Biochemist: The target is an Ecp2 effector domain-containing protein from sordariomycete fungi: MHFKLLSIMALAGFAAAAPSSPQAFKDLPDGPYKGVNNADGSSTVTNLETGQSFDFKAPAPAPAKRSIEKRFTDCWGYELDHSGVDEAVTSLKNWAGTGQDWSSQGTPSYFGYNARGVYVYYCINAPNSAGNIDVQDINYALGQMDAVCKRYEASYFRWEGSVEIIGNARSGTAVCRG

The starting design is a 75-residue minibinder: EEEDENLTPAERLNRERREKLRKIMEKIKKKLGGSFKSKLESDPVLQMLYNQSKKPGASKSQFKKYLKEFLEENQ

Which site are we looking at?

Structural biologist: Mainly the target's strand residues D101, S129 to I133 and E164, the loop from W159 to V163, and a helix bearing Q136, D137 and Y140. The structures and changes in binding are all predictions, not measurements. Each trial alters the parent, the best design so far, which at the outset has no reliable pose.

Biochemist: What does K55F do, in a binder loop?

Structural biologist: It is a poorer predicted binder. Neither version docks convincingly, so contacts cannot explain why.

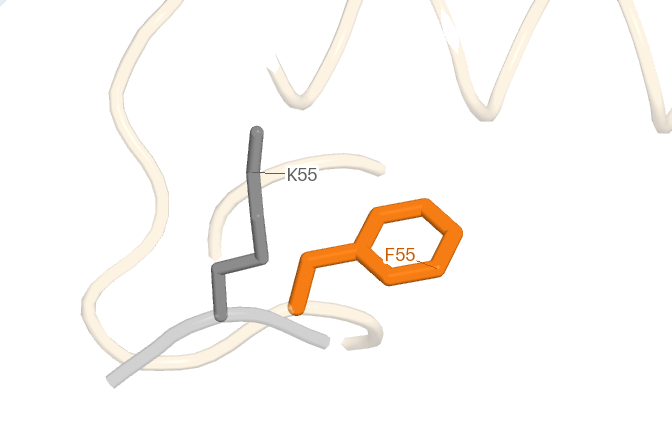
K55F, with the old binder laid onto the new pose and no target residue near enough to draw; close-ups show old side chains gray, new ones orange and target residues blue. In every panel, a dashed line is a polar contact in that particular model; the description keeps to bonds found in a majority of the models.

Biochemist: And K54E, in helix 3?

Structural biologist: Computed binding goes down. The charge is reversed, but with both poses uncertain I cannot name a lost interaction.

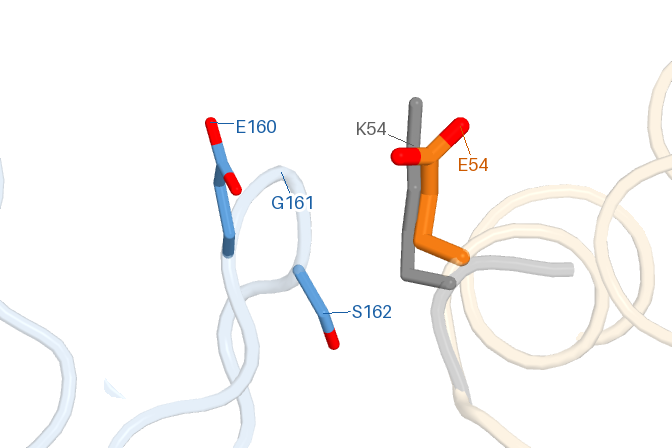
K54E with target residues E160, G161 and S162.

Biochemist: R18N, in helix 1?

Structural biologist: It ranks about level with the parent. A small neutral amide in place of arginine leaves the docking unresolved.

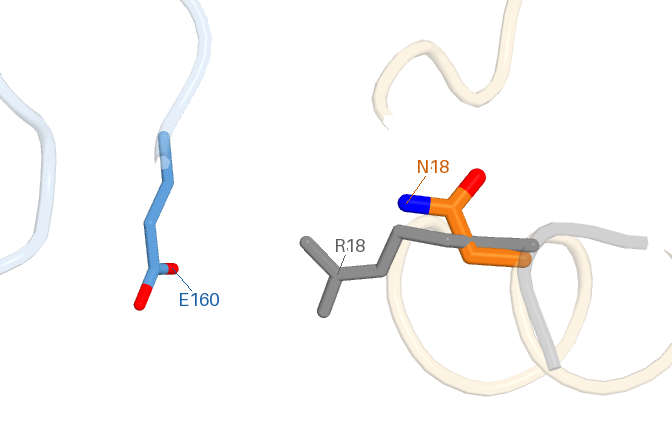
R18N with target residue E160.

Biochemist: What about E41D, in helix 2?

Structural biologist: Predicted binding is essentially unchanged. The side chain shortens, the charge stays, and there is still no dependable pose.

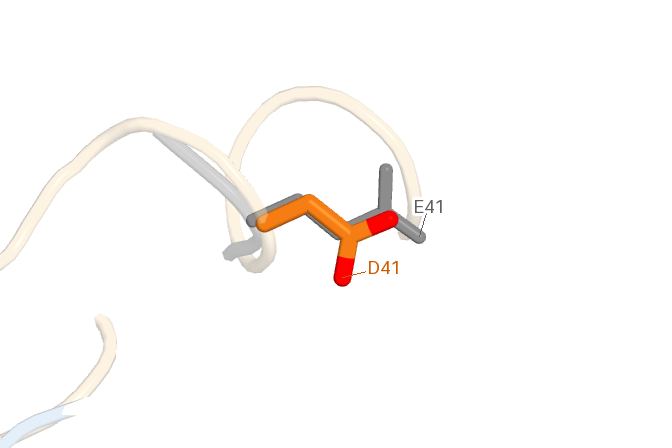
E41D, with no target residue near enough to draw.

Biochemist: Q47A, in helix 3?

Structural biologist: It is a far better predicted binder and becomes the parent. A credible pose appears, with A47 resting against the target's S129. Alanine favors helices, and its small size plausibly lets this one approach the strand where glutamine got in the way.

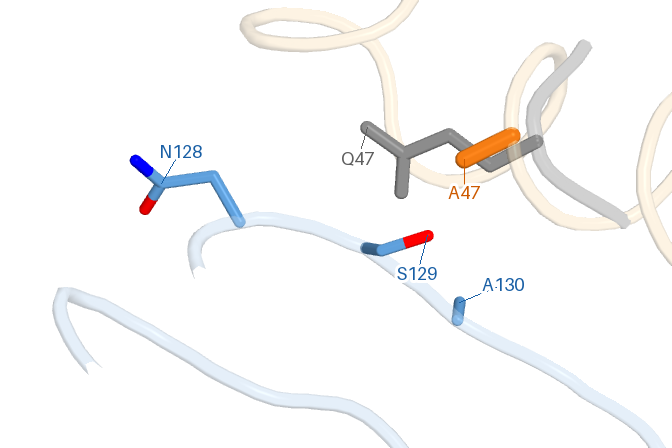
Q47A with target residues N128, S129 and A130.

Biochemist: What does K55F do on this parent?

Structural biologist: It ranks far lower. Here K55 forms salt bridges with the target's D137 and E164, hydrogen-bonds to the N132 backbone and lies against W159. Phenylalanine offers neither charge nor a side-chain donor, which probably explains why the pose becomes unreliable.

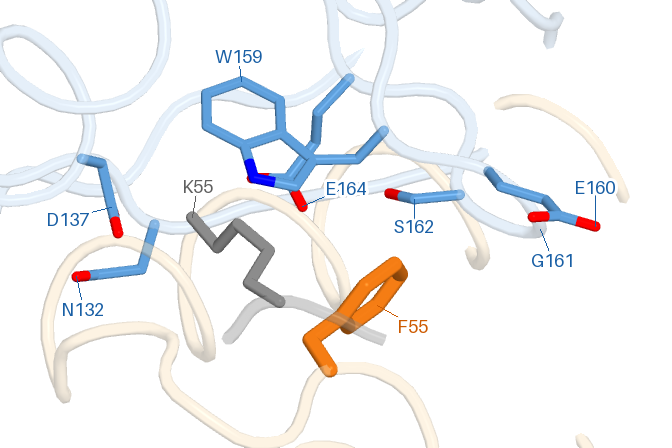
K55F, laid onto the parent's pose, with target residues including N132, D137, W159 and E164.

Biochemist: M48R, in helix 3?

Structural biologist: It ties with the parent, roughly. Like methionine, arginine packs against the target's D101, A130 and G131. It adds a salt bridge to D101 and a hydrogen bond to the G131 backbone, while the binder's A47 gains contact with A130. The cost of stripping water from charged groups may cancel those gains. We keep methionine.

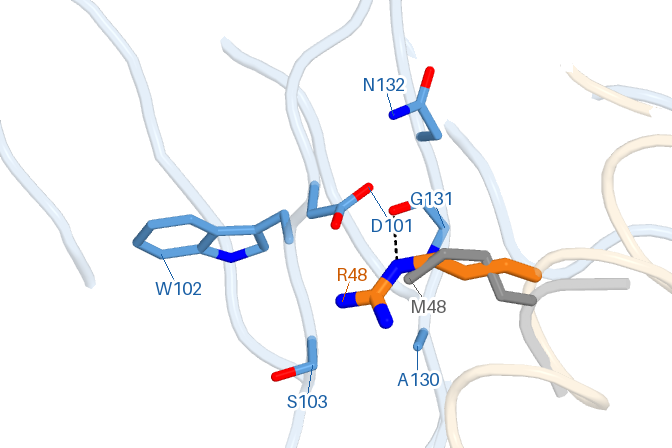
M48R with target residues including D101, A130 and G131.

Biochemist: How does E41P fare?

Structural biologist: Computed binding drops sharply. E41 only grazes the target's N128, yet with proline the docking is uncertain. Proline can disrupt a helix, though the contacts do not establish a cause.

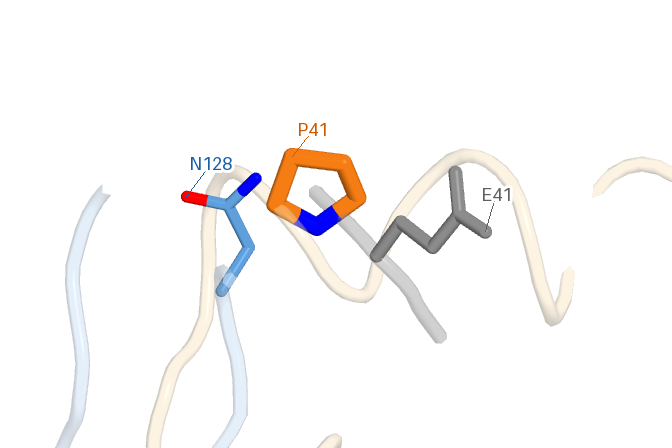
E41P, laid onto the parent's pose, with target residue N128.

Biochemist: Y66T, in helix 4?

Structural biologist: It is about equal by the score, so tyrosine stays. Y66 hydrogen-bonds to the target's D101 and N132 and leans on N132, whereas the shorter threonine makes no consistent contact. Those interactions appear dispensable.

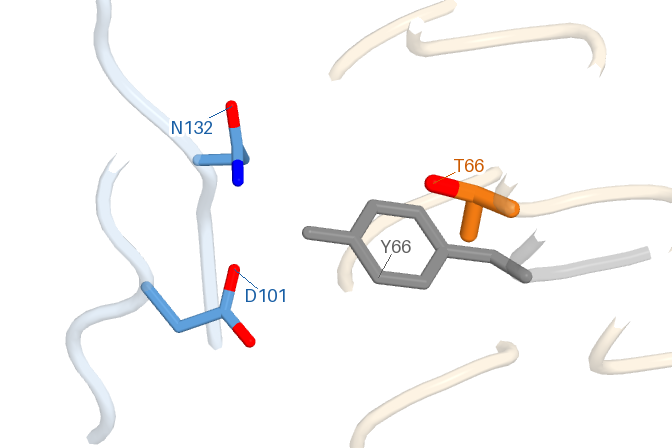
Y66T with target residues D101 and N132.

Biochemist: And E41S?

Structural biologist: It is far inferior by the score, and no trustworthy pose remains. Serine does not kink a backbone as proline does, so kinking cannot be the whole explanation at this position.

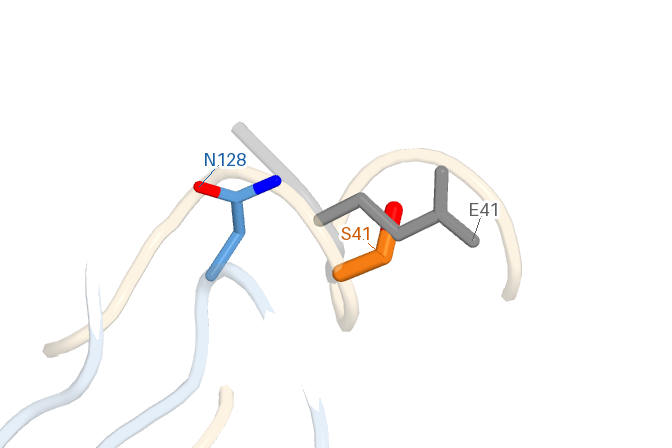
E41S, laid onto the parent's pose, with target residue N128.

Biochemist: What about K55Y?

Structural biologist: It is predicted to weaken binding greatly, and the docking loses definition. Tyrosine can donate a hydrogen bond but cannot replace lysine's salt bridges to the target's D137 and E164. Both aromatic replacements suggest this spot wants a slender, positive side chain.

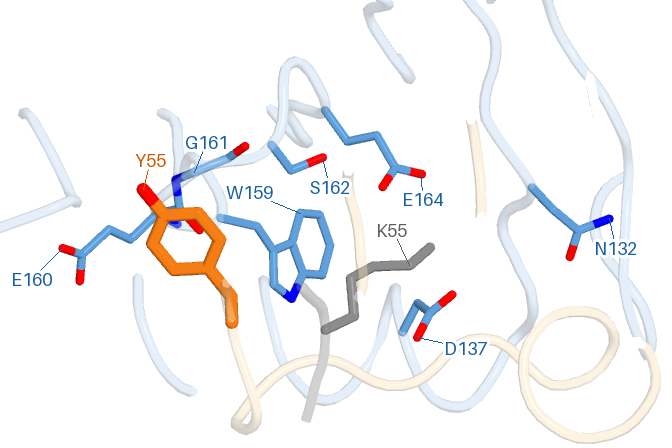
K55Y, laid onto the parent's pose, with target residues including N132, D137, W159 and E164.

Biochemist: E41W?

Structural biologist: A much poorer predicted binder, again without a settled pose. Proline, serine and tryptophan all remove the negative charge, so that may matter, but glutamate's faint touch on the target's N128 does not account for losses this large.

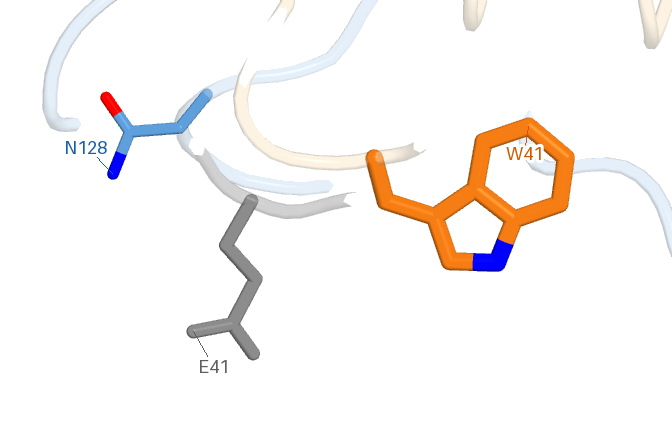
E41W, laid onto the parent's pose, with target residue N128.

Biochemist: What happens with M48N?

Structural biologist: It ranks far below the parent, and its placement becomes doubtful. Asparagine is short and polar. It probably lacks the nonpolar surface that methionine, or arginine's long stem, lays over the target's A130 and G131.

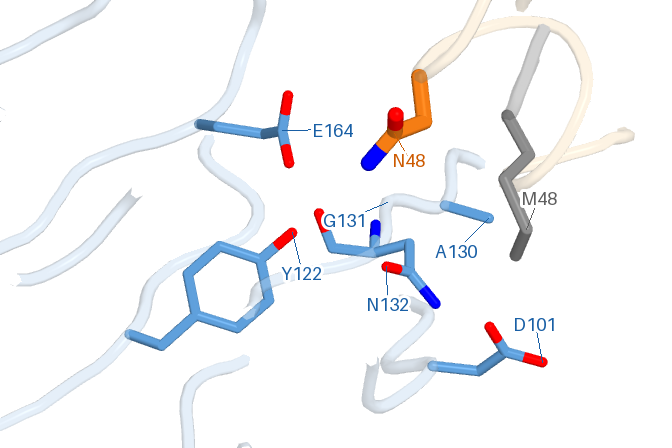
M48N, laid onto the parent's pose, with target residues including D101, A130 and G131.

Biochemist: Q62V, in helix 4?

Structural biologist: Computed binding goes up, and this becomes the parent. Glutamine just brushes the target's T98 and N132, while valine packs against N132. A compact nonpolar group seems to fit there better than a flexible amide.

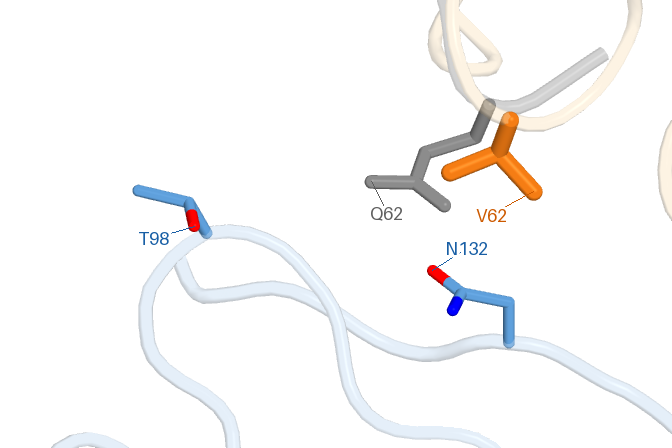
Q62V with target residues T98 and N132.

Biochemist: G57D, in the loop after helix 3?

Structural biologist: It is a far poorer predicted binder. Glycine lightly touches the target's Q136; aspartate finds no lasting contact, and the binder shifts position. The loop may need glycine's backbone freedom, or the added charge may be unwelcome near the target's acidic residues.

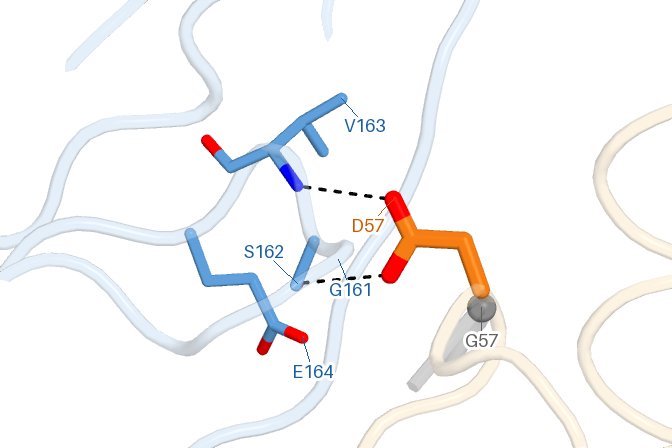
G57D, with the old binder laid onto the new pose, and target residues G161, S162, V163 and E164.

Biochemist: And its neighbor, P56I?

Structural biologist: Computed binding falls steeply. Proline sits against the target's Y140, and with isoleucine no convincing pose is found. Being nonpolar is apparently not enough. Proline's ring may both suit the aromatic surface and shape the loop that presents the binder's K55.

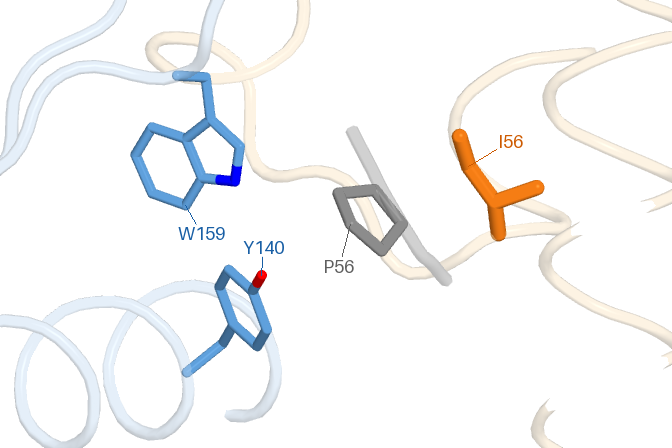
P56I, laid onto the parent's pose, with target residues Y140 and W159.

Biochemist: M48I?

Structural biologist: It is predicted to strengthen binding, and it is carried forward. Methionine in this parent contacts the target's D101, A130, G131 and N132; isoleucine keeps to A130 and G131. The binder's A47 gains contact with A130, while its Q52 loses a hydrogen bond to the N132 backbone. I infer that a snug nonpolar fit on this small-residue patch matters more than reach.

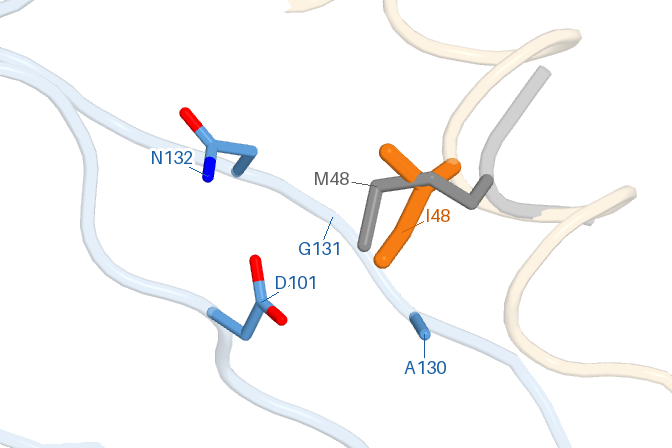
M48I with target residues D101, A130, G131 and N132.

Biochemist: E1L, at the binder's N-terminus?

Structural biologist: It makes no appreciable difference to the ranking, so the parent stands. Neither side chain engages the target consistently.

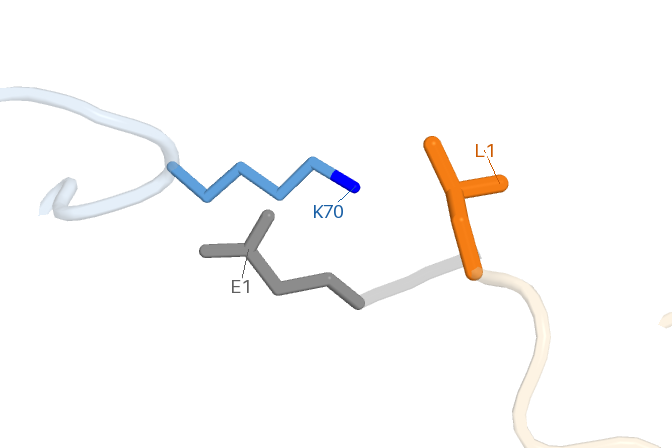
E1L, with the old binder laid onto the new pose, and target residue K70.

Biochemist: Which design is best overall?

Structural biologist: The one carrying Q47A, Q62V and M48I, which ranks far above the start and has a confidently predicted interface: EEEDENLTPAERLNRERREKLRKIMEKIKKKLGGSFKSKLESDPVLAILYNQSKKPGASKSVFKKYLKEFLEENQ

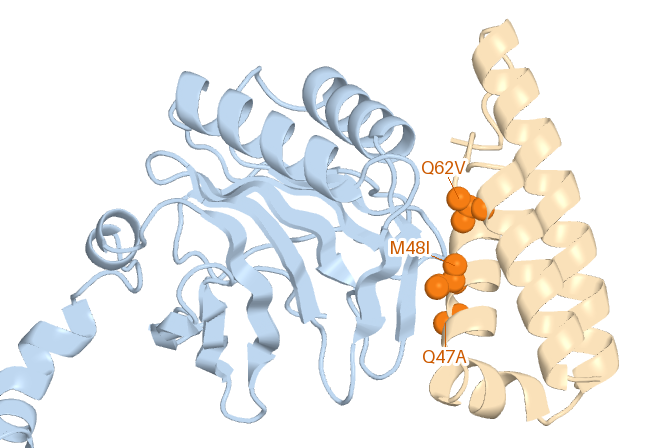
The final complex, with the target pale blue, the binder pale orange and side chains that differ from the start as orange spheres.

Biochemist: So what does this target want from a binder?

Structural biologist: The predictions favor compact nonpolar side chains along its strand: the binder's A47 on the target's S129 and A130, I48 on A130 and G131, and V62 on N132. They favor lysine at binder position 55, pairing with the target's D137 and E164, followed by proline against Y140 and then glycine.

The binder's N51 also hydrogen-bonds to the target's S129 and S162 and to the backbone of A130 and V163, though no trial probes it. The binder's K54 rests on the target's G161 and S162, while its Y66 hydrogen-bonds to D101 but appears replaceable.

In the binder, the predictions argue against glutamine at 47, asparagine at 48, aromatics at 55, isoleucine at 56, aspartate at 57 and, less securely, glutamate at 54. They also favor keeping E41, although its contacts do not show why.